User: The target is the Rieske iron-sulfur subunit of the cytochrome bc1 complex from Actinomycetota, possibly just one domain of it: MSAVGGAGGGRTAVADVDASAPVGTVVPAELDGLPVTVVRHEGGWVVVDDECTHAACPFGADGEVFDGHVLACNCHGSEFDLRTGEVLLGPAERALTVRALAVVEGRLVVAGDGPADRP

The starting design is a 70-residue minibinder: QNEIPEEQVEIMIHMAHRNIKKSGKKLSEEEVKEIIRKGYLVMRRYYLQGKEFPVIFKASMGRVRELLAQ

Here is the predicted structure of the unmutated complex.
């Protein structure tokens, strides 16, 4: 699996994700050598750690998007808001860490400190 | 008495409604109830066999999705 290099000023590219994929796309990926899950929701692309905070089921295999922004774990039915990481429905009790991804030159990169979308 | 915990049934019903909505099908209230009932019957069958909840839940939602694909 080859990593797709991010260019622009220290941004980290997320490997093997097609930036044109539709809302509801849930794809296992790798970020800095660690398993993560990339999700397309109605507000954009995000990346979360691969493990559900309830019982560590992998979102890459067991995650599903509903209502455009809800990530459900199909092991026990926990639900999370992809916009914030907050738990919407237990049994999970801990929020997800959600990191926004930007599309730069057809590639997904971790957003935030880059100049592309901020003044 | 070996009843499925109410909270697990509520999770199943909630997820069935999510799947029905995601399917885009225009279903009557009676059709929705029947799909949920059939999902529940699968859940109860697996529960009585002593299966763990993730297995039960996935089997139930498998039935719901199968019915929505017809």
């Amino acid at each position: 699996m080859s990593a797709v290099g991010g260019a622009g000023g220290g941004r980290t590219a997320v490997a093997d994700v097609d930036a044109s994929a539709p809302v509801g796309t849930v794809v296992p990926a790798e970020l800095d050598g660690l398993p993560v899950t990339v999700v397309r929701h109605e507000g954009g692309w995000v990346v979360v750690d691969d493990e559900c905070t309830h019982a560590a089921c992998p979102f890459g295999a067991d995650g599903e998007v509903f209502d455009g922004h809800v990530l459900a774990c199909n092991c026990h039915g926990s639900e999370f808001d992809l916009r914030t990481g907050e738990v919407l429905l237990g049994p999970a009790e801990r929020a997800l860490t959600v990191r926004a991804l930007a599309v730069v030159e057809g590639r997904l990169v971790v957003a935030g400190d880059g100049p592309a979308d901020r003044p | 008495q070996n009843e499925i915990p109410e909270e697990q049934v509520e999770i199943m019903i909630h997820m069935a409604h999510r799947n029905i909505k995601k399917s885009g099908k225009k279903l009557s209230e009676e059709e929705v109830k029947e799909i949920i009932r059939k999902g529940y019957l699968v859940m109860r069958r697996y529960y009585l066999q002593g299966k763990e909840f993730p297995v039960i839940f996935k089997a139930s939602m498998g039935r719901v999705r199968e019915l929505l694909a017809q």

Where do they meet?

Model: The structures here are modeled, so every effect on binding is a prediction, not a measurement. Binder helix 1 lies against target F66 and L89, with R18, K21 and K22 reaching an acidic patch of target E64, D67 and E79. On binder helix 3, F53, P54 and F57 cover the target stretch from N74 to G77, while K58 and R65 pair with target D62 and E64, respectively.

User: What does R18->M do in helix 1?

Model: It is predicted to weaken binding. The arginine rests against target F66 and E79 and forms salt bridges with D67 and E79. Methionine is long but uncharged, so losing those bridges is a likely cause, although the mutant cannot be placed reliably.

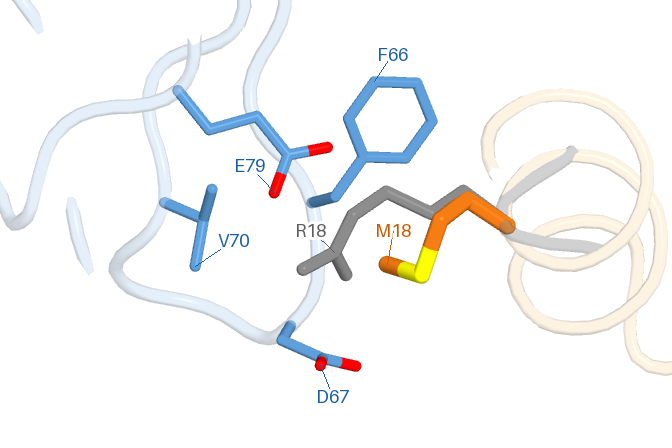
R18->M overlaid on the parent pose, with the old side chain gray, the new one orange, and target F66, D67, V70 and E79 blue. In every panel, a dashed line is a polar contact in that particular model; the text goes by what most predictions agree on, which may be fewer bonds.

User: And P54->E in helix 3?

Model: This is a predicted gain, and the mutant becomes the parent sequence. Both side chains lie against target C75 and H76, so the contacts don't explain it. Glutamate may suit the helix better, or its charge may help.

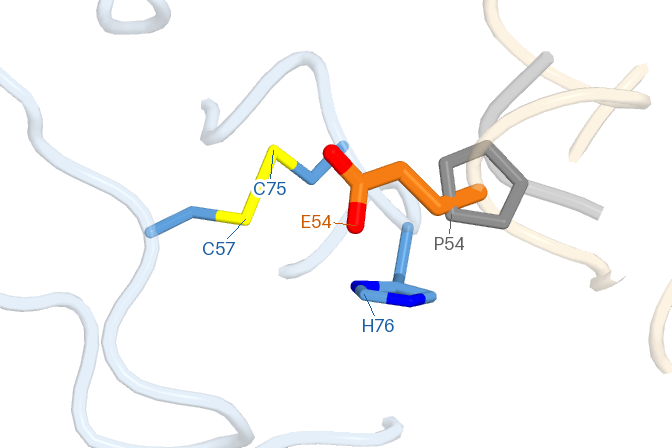
P54->E beside target C57, C75 and H76.

User: How does E54->V compare?

Model: It is strongly disfavored by the calculation, so E54 stays. Glutamate sits on target C75 and H76, whereas the valine mutant has no dependable bound arrangement. A nonpolar, beta-branched residue may be a poor match for this helical site.

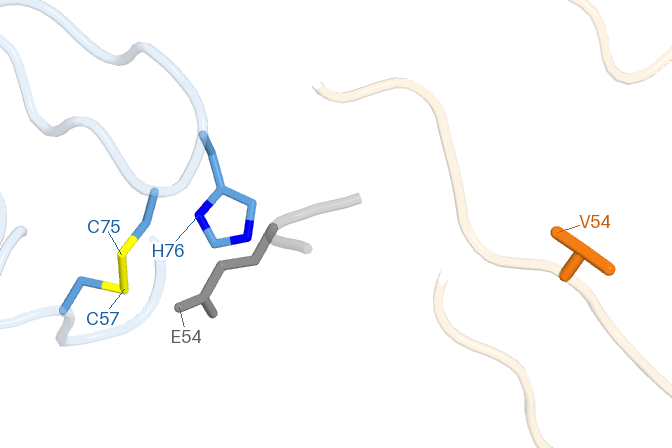
E54->V overlaid on the parent pose, with target C57, C75 and H76.

User: What about N19->F in helix 1?

Model: Predicted binding is reduced. The asparagine only grazes target E64 and F66. An added ring could in principle stack on F66, but the modeled complex becomes uncertain, perhaps because there is too little room.

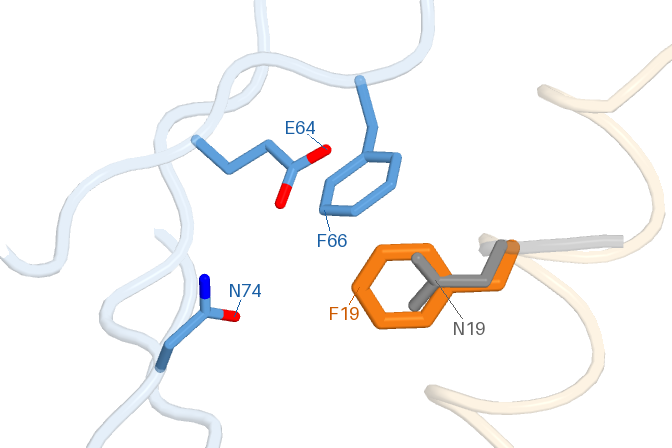
N19->F near target E64, F66 and N74.

User: What happens with R18->E?

Model: A large predicted loss follows, with no trustworthy placement of the binder. The substitution puts a negative charge where arginine pairs with target D67 and E79, probably turning attraction into repulsion.

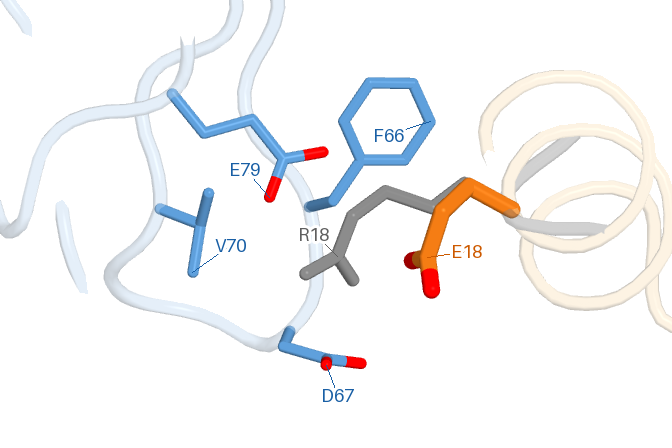
R18->E overlaid on the parent pose, with target F66, D67, V70 and E79.

User: How does F53->W fare in helix 3?

Model: It underperforms in silico. Phenylalanine leans on target H76, while tryptophan only brushes C75 and H76. Packing also disappears between binder M15 and target F66, binder R18 and target E79, and binder F57 and target N74. The larger ring may shift both helices.

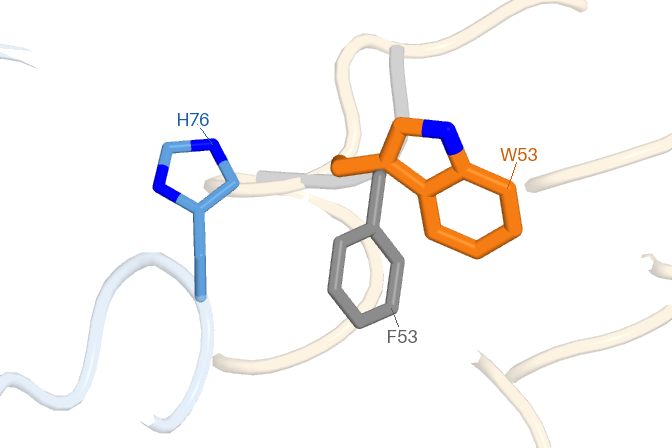
F53->W next to target H76.

User: And R18->Y?

Model: Predicted binding is sharply reduced, and the binder's position is unresolved. Tyrosine offers a ring to target F66 but cannot replace the salt bridges to D67 and E79. Together with methionine and glutamate, it suggests that this position needs positive charge.

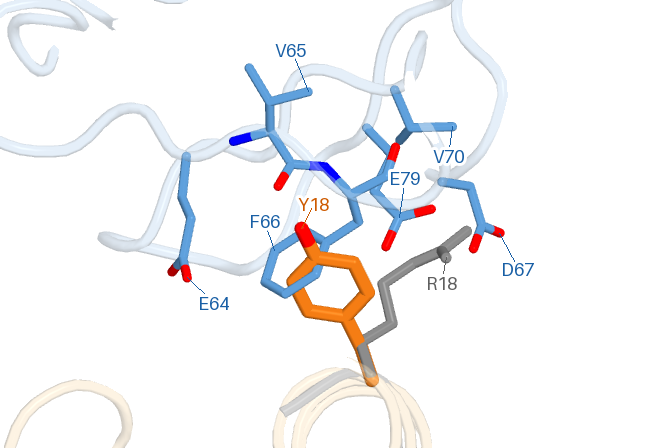
R18->Y overlaid on the parent pose, with target E64, V65, F66, D67, V70 and E79.

User: What does K22->S do in helix 1?

Model: The calculation disfavors it. The lysine forms a salt bridge with target E64, hydrogen-bonds to the V65 backbone and lies along F66. Serine is neutral and probably too short to do the same, though the mutant gives no reliable geometry to inspect.

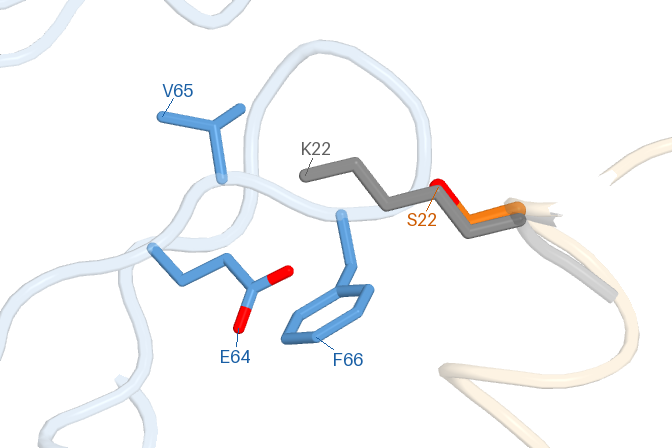
K22->S with target E64, V65 and F66.

User: What about E54->D?

Model: Predicted binding is essentially unchanged, and the parent sequence keeps E54. Aspartate touches the same target residues, C75 and H76. Since it is shorter and a poorer helix former, their shared negative charge may matter more than reach or helix stability.

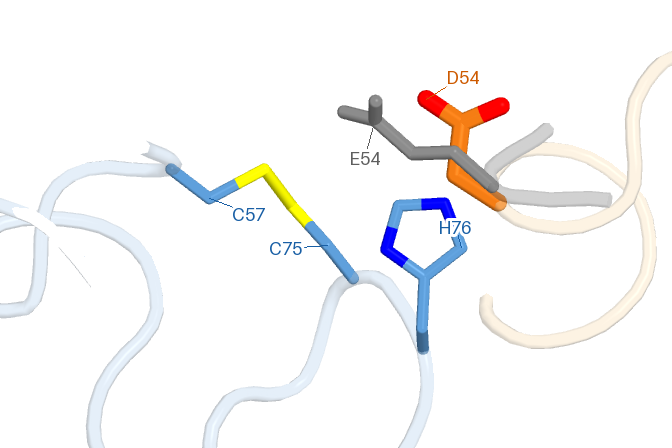
E54->D beside target C57, C75 and H76.

User: How does F57->Y turn out in helix 3?

Model: It is predicted to weaken binding greatly. The phenylalanine ring nestles against target N74, C75, H76 and G77, and with tyrosine no convincing complex emerges. That snug site may have neither space nor a hydrogen-bond partner for the hydroxyl.

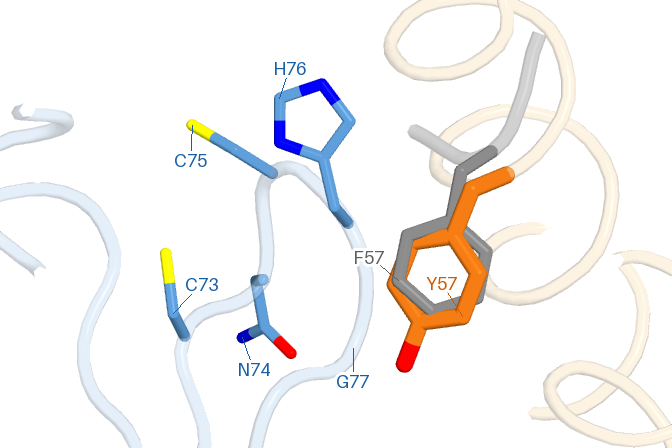
F57->Y with target C73, N74, C75, H76 and G77.

User: And Q8->R in helix 1?

Model: This mutant outperforms in silico, so R8 joins E54 in the parent sequence. Glutamine has no consistent target contact, while arginine lightly touches target H76 and P91, and binder N19 now settles against target F66. The longer, positive side chain may help seat the helix on this acidic target, but its direct contact is slim evidence.

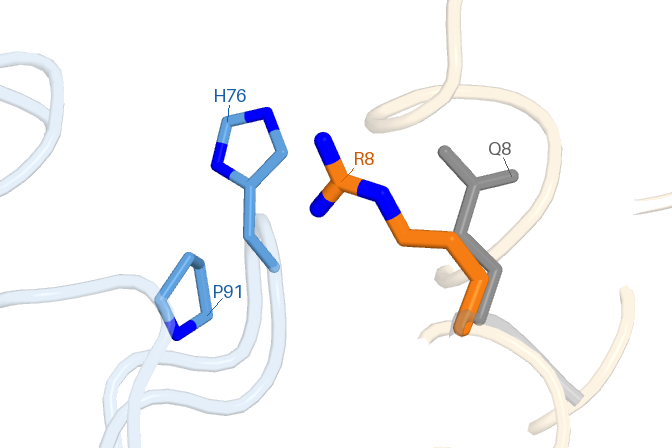
Q8->R near target H76 and P91.

User: What does the reversion E54->P do in this background?

Model: It gives a large predicted loss. Proline still meets target C75 and H76, but binder I11, M15 and R18 lose their packing against target G77, F66 and V70, respectively. Glutamate is preferred even though it lies near the like charge of target D62. Proline may alter how the whole binder sits.

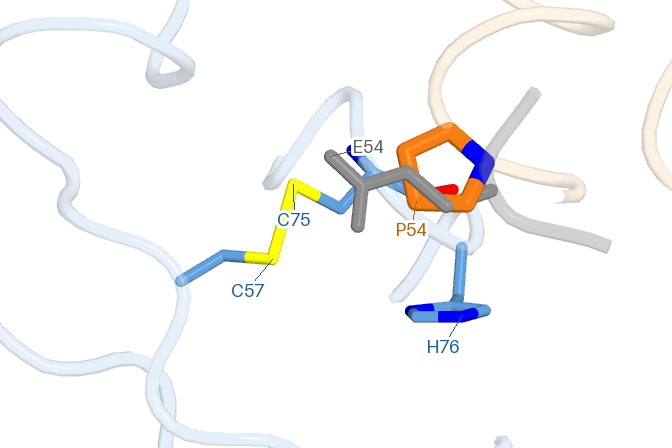
E54->P beside target C57, C75 and H76.

User: How about F57->L?

Model: It underperforms by a wide margin in silico. Where phenylalanine spans target N74 through G77, leucine reaches only H76. Binder I11 also leaves target G77, and binder R65 loses a hydrogen bond to target N74. Taken with tyrosine, this suggests a need for a flat ring without a polar tip.

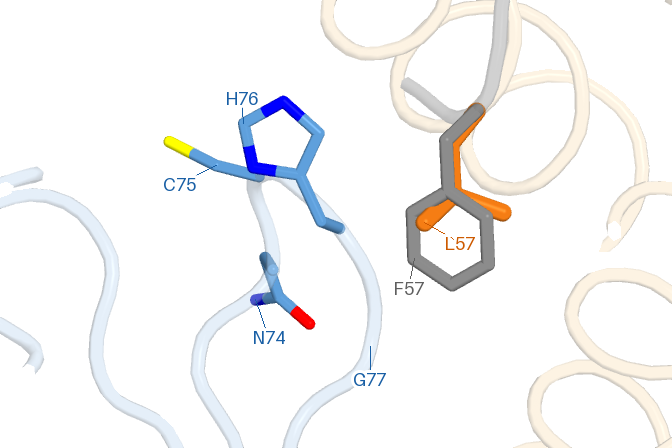
F57->L with target N74, C75, H76 and G77.

User: What follows from R8->A?

Model: Predicted binding is greatly reduced, and the binder has no well-defined placement. Arginine's glancing contacts with target H76 and P91 hardly account for so large an effect. Its longer-range electrostatic attraction may contribute.

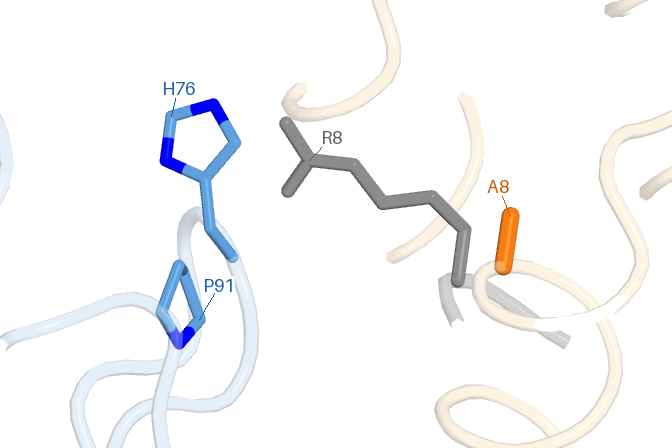
R8->A near target H76 and P91.

User: And M15->R in helix 1?

Model: It is predicted to strengthen binding and is carried into the parent sequence. Methionine simply rests on target F66. Arginine keeps that contact and adds hydrogen bonds to target N74 and the backbone of C73 and G77, plus a salt bridge with E79. Binder R65 gives up its hydrogen bond to target N74, a cost the new polar network apparently outweighs.

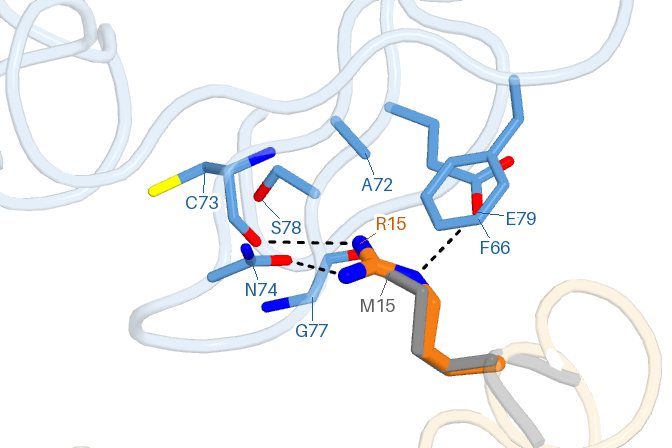
M15->R among target F66, A72, C73, N74, G77, S78 and E79.

User: What does F53->V do?

Model: The calculation strongly disfavors it and yields no credible docking. In the parent sequence, F53 only skims target C75 and H76, so direct contacts leave the size of the loss unexplained. With tryptophan also disfavored, phenylalanine may be the size that best supports the local structure.

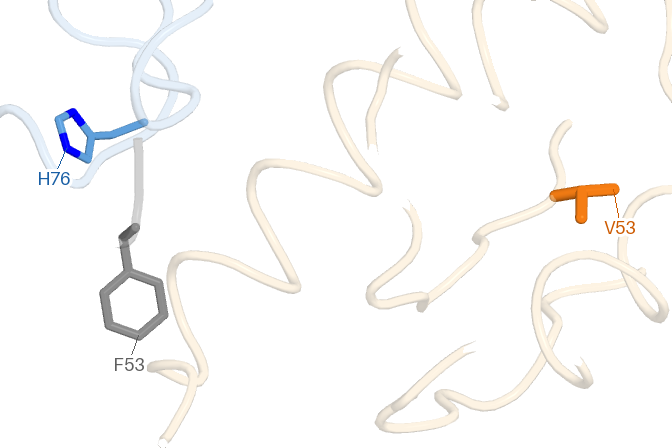
F53->V overlaid on the parent pose, with target H76.

User: Which design comes out best overall?

Model: The one carrying Q8->R + M15->R + P54->E. Its predicted binding is much improved over the start, and its interface is modeled with confidence: QNEIPEERVEIMIHRAHRNIKKSGKKLSEEEVKEIIRKGYLVMRRYYLQGKEFEVIFKASMGRVRELLAQ

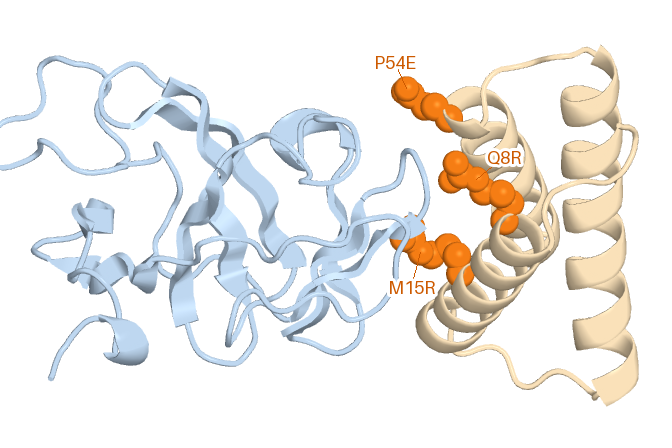
The whole final complex, with the target pale blue, the binder pale orange, and the substituted side chains R8, R15 and E54 as orange spheres.

User: What does this target want from a binder?

Model: On helix 1, the predictions favor long, positive side chains that lie across target F66 and end at polar partners. Binder R15 reaches target E79 and nearby backbone, R18 bridges target D67 and E79, and K22 pairs with target E64. Arginine is also preferred at binder position 8, despite little direct contact.

On helix 3, they favor phenylalanine at 57 against target N74 through G77, phenylalanine at 53 near target H76, and an acidic residue at 54, where glutamate and aspartate perform alike.

They argue against removing the positive charge at binder positions 8, 18 or 22, reversing it at 18, adding a bulky ring at 19, or placing proline or valine at 54. At the two phenylalanines, even changes that look conservative bring predicted losses.